# Side-chain replacements in a nanobody against a DUF2442 protein

A loop proline, approached by all three CDRs of the starting nanobody, marks this site on the DUF2442 domain-containing protein of Candidatus Aeolococcus gillhamiae. All structures and effects described here are computed, not measured.

Target sequence: MWGYRMVDMEHVQVTAVHVLGHLRVRLMFSDGLIRDLDLGPLLDAAPAFARHRRDPTFFSRVRCQDGTIAWPDNTSLDSFVLHGGADPAAAPPPRLIGEHRPPVEVTG

Starting nanobody sequence: QVQLVESGGGLVQPGGSLRLSCAASGFTFSSSDMSWVRQAPGEGFEWVSSISSDGDTYDGDSAKGRFTTSRDDAKNTLYLQMSNLQPEDTGVYYCATFDYQGKRLMGFTWGQGTQVTVSS

Structure prediction before any mutation:
Amino acid sequence: MWGYRMVDMEHVQVTAVHVLGHLRVRLMFSDGLIRDLDLGPLLDAAPAFARHRRDPTFFSRVRCQDGTIAWPDNTSLDSFVLHGGADPAAAPPPRLIGEHRPPVEVTG
Amino acid sequence: QVQLVESGGGLVQPGGSLRLSCAASGFTFSSSDMSWVRQAPGEGFEWVSSISSDGDTYDGDSAKGRFTTSRDDAKNTLYLQMSNLQPEDTGVYYCATFDYQGKRLMGFTWGQGTQVTVSS
């Protein structure tokens, strides 16, 4: 069995994003993980993302870009943060609403 | 090495006040956004307040009207002035900074926290 470095978590990518509500998203990752996140605690905490909290129309324009999610002003969040950023010892993480790793299914 | 050291917590009665400090080192404090977050026992983290490198403040719902965030770039220190404290404000308060690559948020660094306890 080879170690986790050979898997290289830096290549985990967001392959789909769906807005579930204001500051709430469903993310699909290249390793099959699906996470529903409340981004409120994360986005409110970071001044560079203050507009995203205050303007739901702007927030909803989030898209997959360059392996993660990004907004029209070119702000983005690292995919590793989104994939494992719910570590309770790390703050301010996105709030994890739910996650699962479904069997091989077509998403979308 | 980035270090954030919170202090100033303690036991206070309801309605009381505390001033928290966060001593920062190992990075260019004056060009960094900073934040306060807190965690009550058995709860998730709650954003309290943030301040940009330019000094603009952003307050969470729990902080509005009661807490004031400020910074002293000459002393590399972040402050949180808390007033009218209530039992619901009990928790560990953390100072945090944000790691960016361009406009991409890459991660966070935070301190060990300082305990605030509000009880009669």

Numbering is sequential along each chain and follows no antibody scheme. The proline, target Pro47, meets binder Asp33, Ser50, Tyr58 and Phe98. Nearby, the CDR3 backbone pairs with that of target Ser76 and Asp78. Each candidate is made from, and compared with, the parent sequence, meaning the best design so far.

## 1. Tyr58Asp

Within CDR2, the Tyr58Asp replacement sharply decreases predicted affinity. The tyrosine rests against target Pro47 and Ala50, whereas aspartate gives up both for a salt bridge with target Arg53. The charge pair apparently cannot make up for the lost nonpolar packing.

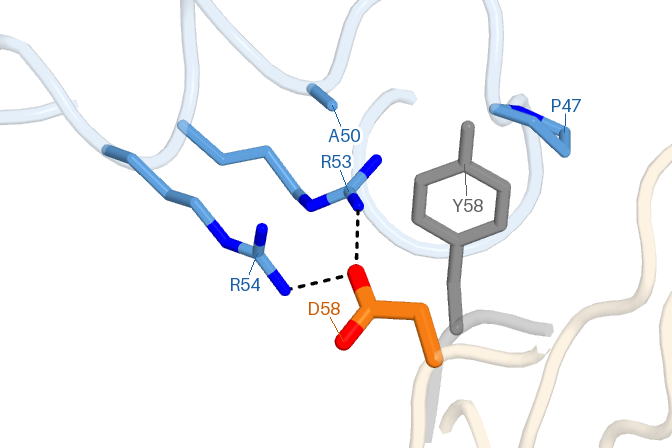
Tyr58Asp beside target Pro47, Ala50 and Arg53, with the old side chain gray, the new one orange and target residues blue. Each close-up shows one of several predicted models, with close polar atoms joined by dashes; only those that persist from model to model count as bonds in the text.

## 2. Met106Thr

Swap in Met106Thr and the nanobody is expected to bind much like the parent sequence. Either CDR3 side chain touches target Asp78, while neighboring binder Arg104 trades its hydrogen bond to target Ser76 and contact with Leu77 for a salt bridge with Asp78. Methionine is retained.

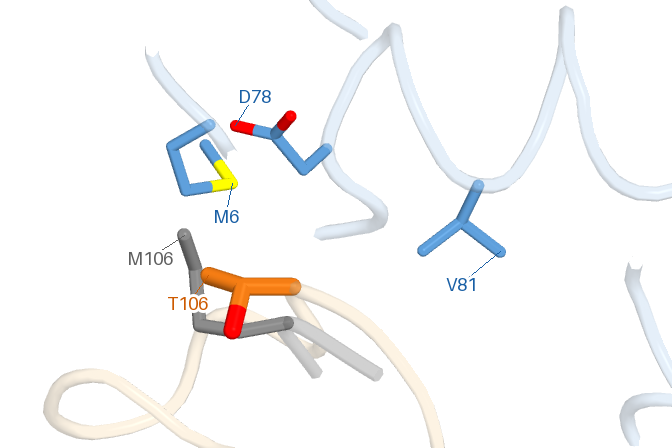
Met106Thr with target Met6, Asp78 and Val81.

## 3. Phe98Val

Modelling places Phe98Val above the parent sequence. In CDR3, phenylalanine spans target Ala45, Ala46 and Pro47, while valine reaches only Ala46. Binder Ser35 and Tyr100 gain hydrogen bonds to the target backbone at Ala45 and Ala48, respectively, although binder Ser50 loses its bond to Ala45. The smaller side chain may let the target loop settle more favorably. This candidate becomes the parent sequence.

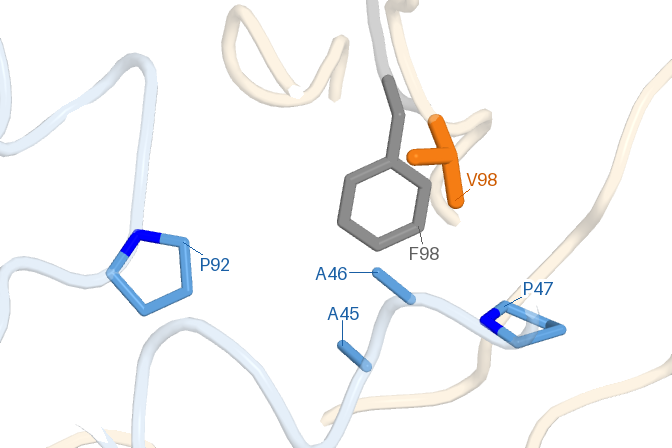
Phe98Val with target Ala45, Ala46, Pro47 and Pro92.

## 4. Arg104Tyr

The Arg104Tyr candidate is predicted to associate far less readily than the parent sequence. Tyrosine keeps this CDR3 position against target Ser76, Leu77 and Asp78 but lacks arginine's hydrogen bond to Ser76. Losing that bond, along with a positive charge beside Asp78, plausibly accounts for the drop.

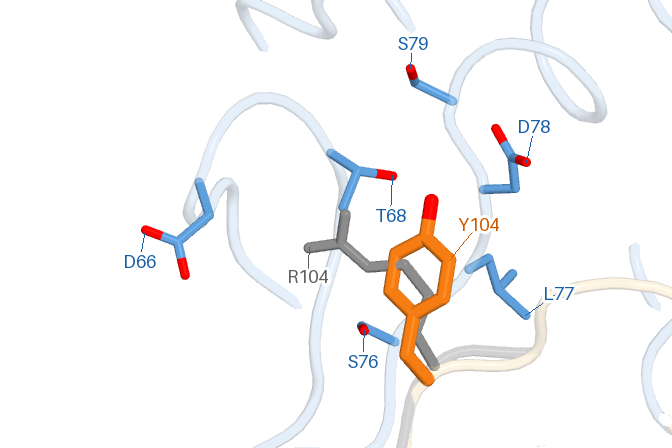
Arg104Tyr alongside target Ser76, Leu77 and Asp78.

## 5. Leu105Tyr

Within CDR3, Leu105Tyr greatly lowers computed affinity. Leucine sits among target Leu42, Ala46, Phe49 and Leu77. Tyrosine preserves these contacts and the backbone pairing, and also reaches target Val81, but binder Tyr100 loses its hydrogen bond to target Ala48. The hydrophobic pocket may be poorly suited to a larger ring with a polar tip.

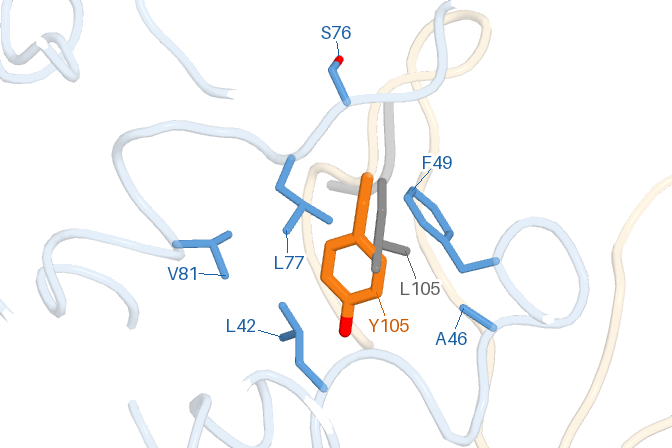
Leu105Tyr among target Leu42, Ala46, Phe49, Leu77 and Val81.

## 6. Arg104Asn

With Arg104Asn, the nanobody ends up a weaker predicted binder. Asparagine keeps a hydrogen bond to target Ser76 and adds bonds to the backbone of Leu77 and Asp78, but arginine's packing along that stretch disappears. These polar contacts seem an incomplete substitute for a long, charged side chain.

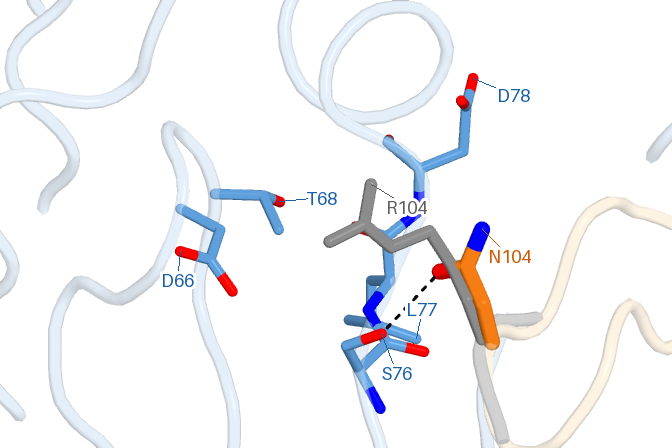
Arg104Asn with target Thr68, Ser76, Leu77 and Asp78.

## 7. Ser50Leu

The calculation puts Ser50Leu far below the parent sequence. Both residues touch target Pro47 from CDR2, but with leucine, binder Ser35 loses its hydrogen bond to target Ala45, and binder Trp47 and Tyr58 lose contact with target Arg53 and Ala50, respectively. The added bulk probably disturbs how the loop sits.

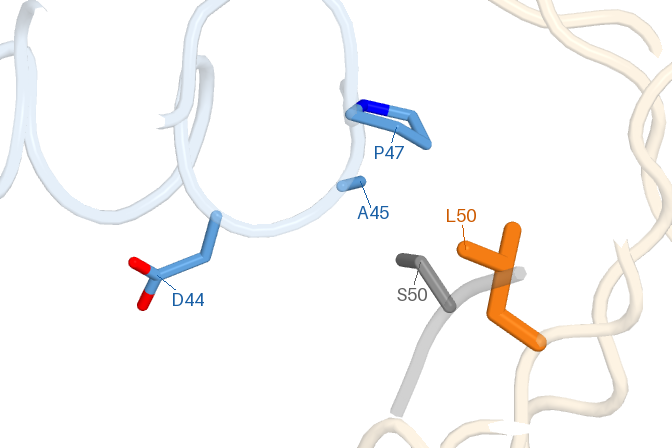
Ser50Leu near target Asp44, Ala45 and Pro47.

## 8. Arg104His

The Arg104His candidate is expected to bind less readily than the parent sequence. Histidine preserves the hydrogen bond to target Ser76 and the surrounding packing, although binder Met106 no longer touches target Asp78. Histidine is mostly neutral, so lost charge is a possible cost shared with tyrosine and asparagine.

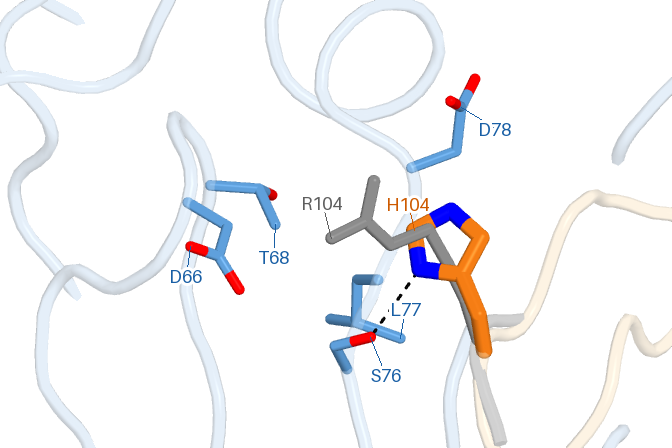
Arg104His with target Asp66, Ser76, Leu77 and Asp78.

## 9. Ser35Arg

Within CDR1, Ser35Arg strongly reduces modelled affinity. Serine's hydrogen bond to the target Ala45 backbone gives way to packing against Ala45 and Pro92. Binder Val98 also loses contact with target Ala46, and binder Tyr100 its bond to target Ala48, suggesting that arginine crowds the loop away from CDR3.

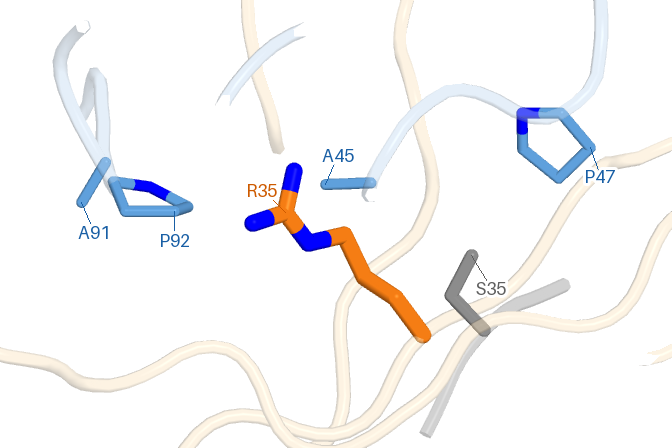
Ser35Arg beside target Ala45, Pro47 and Pro92.

## 10. Ser52Glu

Introduce Ser52Glu and predicted binding weakens. This CDR2 serine only grazes target Pro47, while glutamate lies more fully against it, with no other contact changing. The contacts do not explain the decline, though placing a carboxylate against a nonpolar ring may be costly.

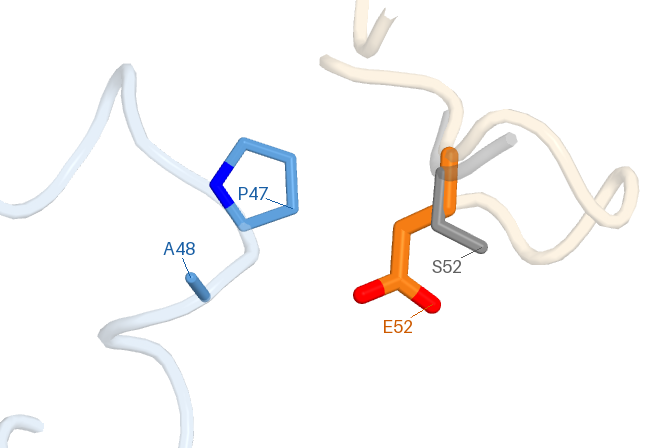
Ser52Glu next to target Pro47 and Ala48.

## 11. Tyr58Trp

Prediction ranks Tyr58Trp far beneath the parent sequence. Tryptophan touches target Pro47 and Ala50 as tyrosine does, and only the contact between binder Trp47 and target Arg53 is lost. That hardly explains so large an effect, but an aromatic ring alone appears insufficient here.

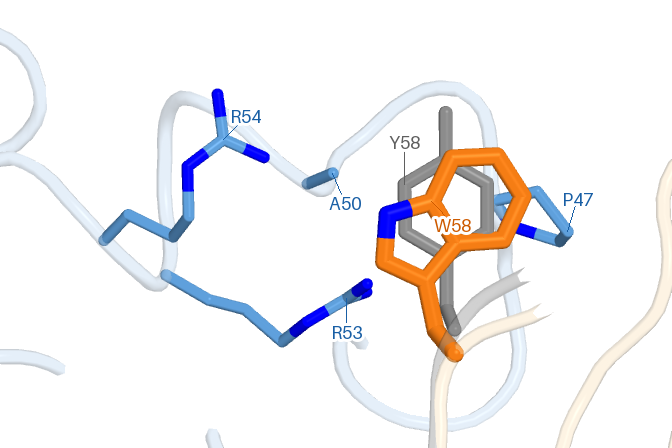
Tyr58Trp with target Pro47, Ala50, Arg53 and Arg54.

## 12. Phe108Leu

In the model, the Phe108Leu candidate associates less readily than the parent sequence. The CDR3 phenylalanine covers target Ala45, Ala46 and Pro92, whereas leucine misses Ala46. Binder Ser50 regains its hydrogen bond to target Ala45, but this seemingly does not offset the smaller packing surface.

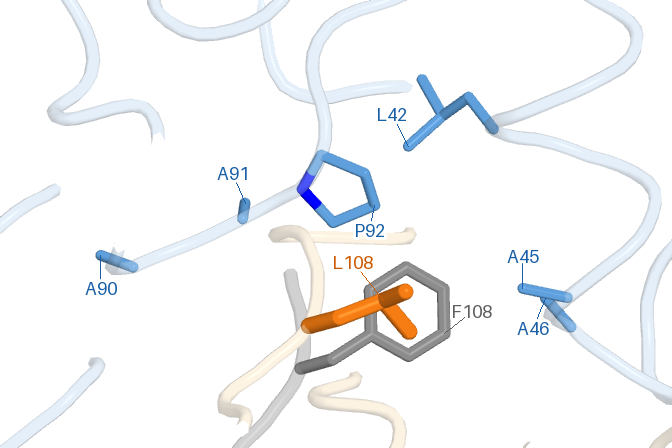
Phe108Leu among target Leu42, Ala45, Ala46 and Pro92.

## 13. Phe108Val

The Phe108Val replacement decreases predicted affinity steeply. Valine reaches only target Ala45, and the effect spreads: binder Trp47 parts from target Ala45, and binder Tyr58 from target Pro47 and Ala50. Taken with leucine, this suggests that the cost grows as the side chain shrinks.

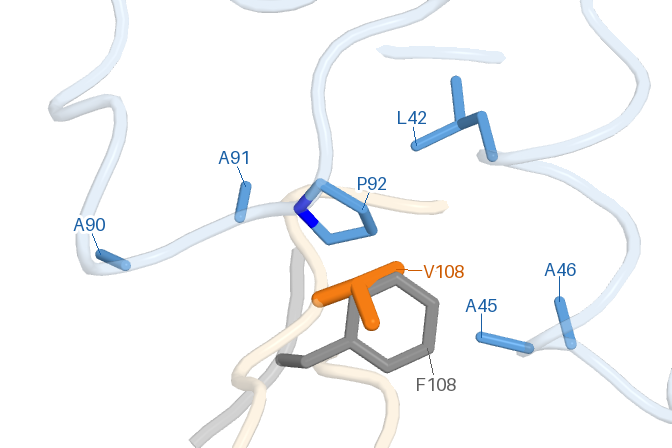
Phe108Val with target Ala45, Ala46 and Pro92.

## 14. Phe108Glu

Swap in Phe108Glu and the nanobody is computed to be a much weaker binder. No reliable arrangement of the complex emerges, so glutamate's contacts are unknown. A charged group is probably a poor match for the nonpolar patch formed by target Ala45, Ala46 and Pro92.

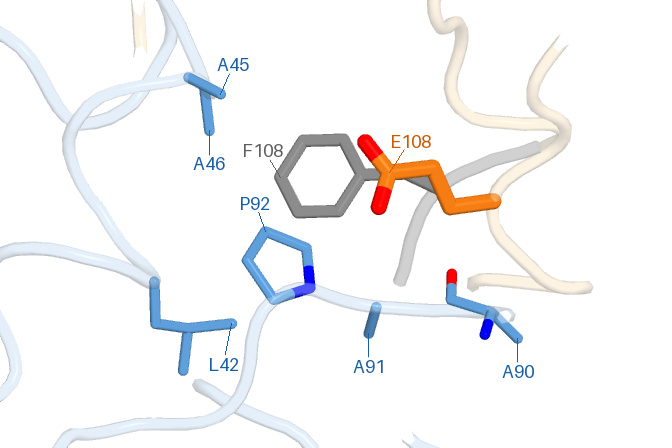
Phe108Glu laid onto the parent sequence's pose, near target Ala45, Ala46 and Pro92.

## 15. Phe108Tyr

Modelling ranks Phe108Tyr above the parent sequence. Tyrosine keeps the ring contacts with target Ala45, Ala46 and Pro92 and adds a hydrogen bond to the backbone of target Leu42. The gain likely comes from the hydroxyl finding a partner without sacrificing packing. This candidate, which also carries Val98, becomes the parent sequence.

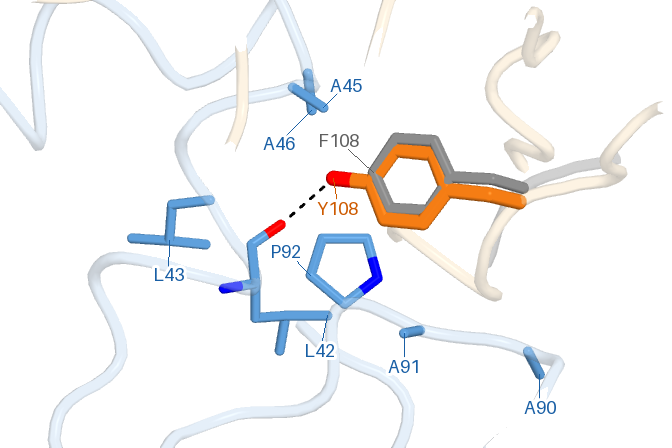
Phe108Tyr beside target Leu42, Ala45, Ala46 and Pro92.

## 16. Ser35Tyr

The Ser35Tyr candidate is predicted to bind far less readily than the parent sequence. Tyrosine still hydrogen bonds to the target Ala45 backbone and extends to Ala46 and Pro47. However, binder Val98 and Leu105 lose contact with target Ala46, and binder Tyr100 loses its bond to target Ala48. As with arginine, bulk here appears to displace CDR3 contacts.

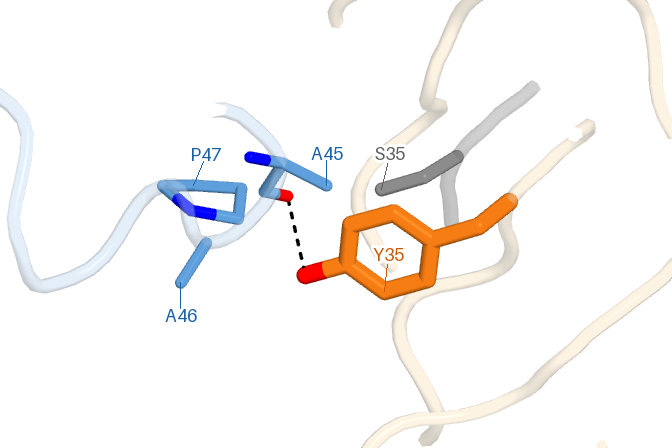
Ser35Tyr with target Ala45, Ala46 and Pro47.

## 17. Ser50Leu

Within the binder now carrying Tyr108, Ser50Leu again greatly decreases predicted affinity. In this parent sequence, serine touches target Pro47 and hydrogen bonds to the Ala45 backbone. The leucine complex cannot be modelled with confidence, but bulk is the likelier problem, since leucine also fared badly when serine lacked that bond.

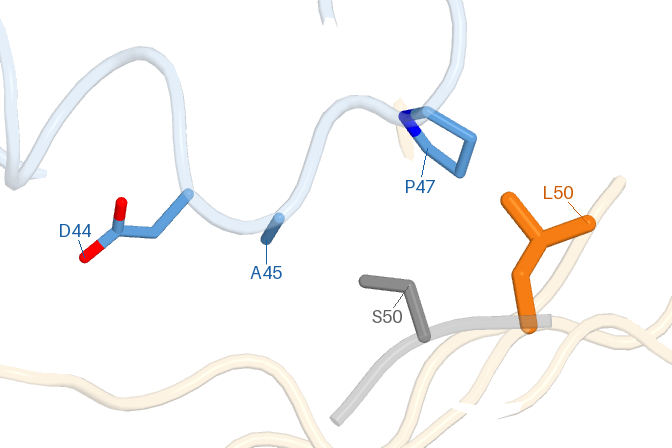
Ser50Leu alongside target Asp44, Ala45 and Pro47.

## 18. Leu105Gly

With Leu105Gly, the nanobody ends up a far weaker predicted binder, and its placement on the target is uncertain. Glycine has no side chain to fill the space among target Leu42, Ala46, Phe49 and Leu77. Its flexibility may also loosen the backbone pairing with target Ser76 and Asp78.

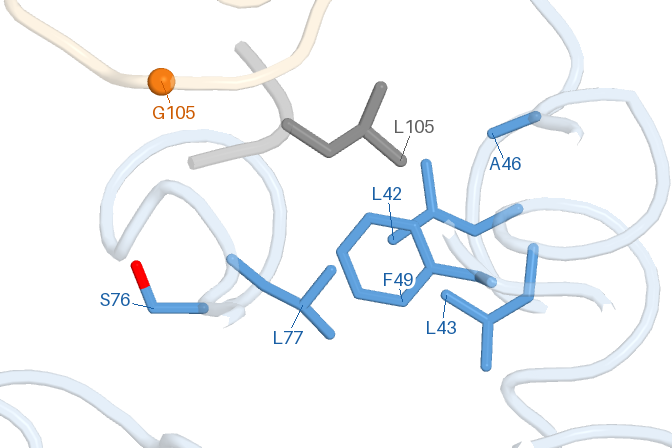
Leu105Gly laid onto the parent sequence's pose, among target Leu42, Ala46, Phe49 and Leu77.

## The resulting design and what the target favors

The best design is Phe98Val+Phe108Tyr, which has a confidently modelled interface and ranks far above the starting nanobody in the predictions.

Final sequence: QVQLVESGGGLVQPGGSLRLSCAASGFTFSSSDMSWVRQAPGEGFEWVSSISSDGDTYDGDSAKGRFTTSRDDAKNTLYLQMSNLQPEDTGVYYCATVDYQGKRLMGYTWGQGTQVTVSS

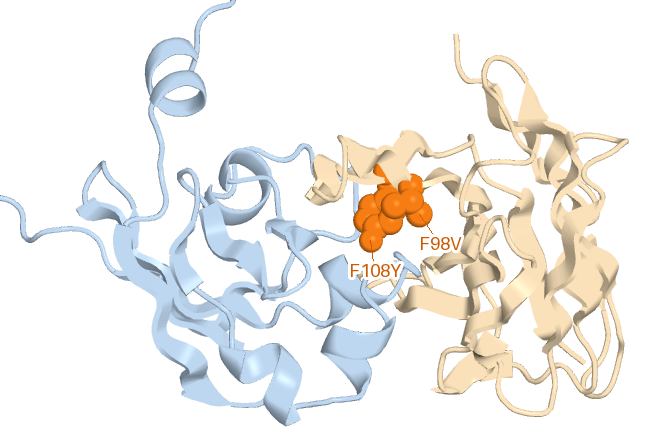
The whole final complex, with the target pale blue, the binder pale orange and the Phe98Val+Phe108Tyr side chains as orange spheres.

The predictions favor a CDR3 that pairs with the target backbone at Ser76 and Asp78 and sets binder Leu105 in the adjacent hydrophobic pocket. Arginine is preferred at binder position 104, probably for its combination of reach, hydrogen bonding and charge, while position 106 accepts methionine or threonine. Binder position 108 calls for an aromatic ring, preferably a tyrosine that can bond to the backbone of target Leu42.

Around the target loop from Ala45 to Ala48, the models favor compact binder residues: serine at 35, 50 and 52 and valine at 98, with Tyr58 covering target Pro47 and Ala50. On the binder, they argue against bulk at 35 or 50, acidic residues at 52, 58 or 108, tryptophan at 58, smaller side chains at 108, and either glycine or tyrosine at 105. A larger side chain that adds contacts of its own tends to be disfavored when it costs its neighbors their hold on this loop.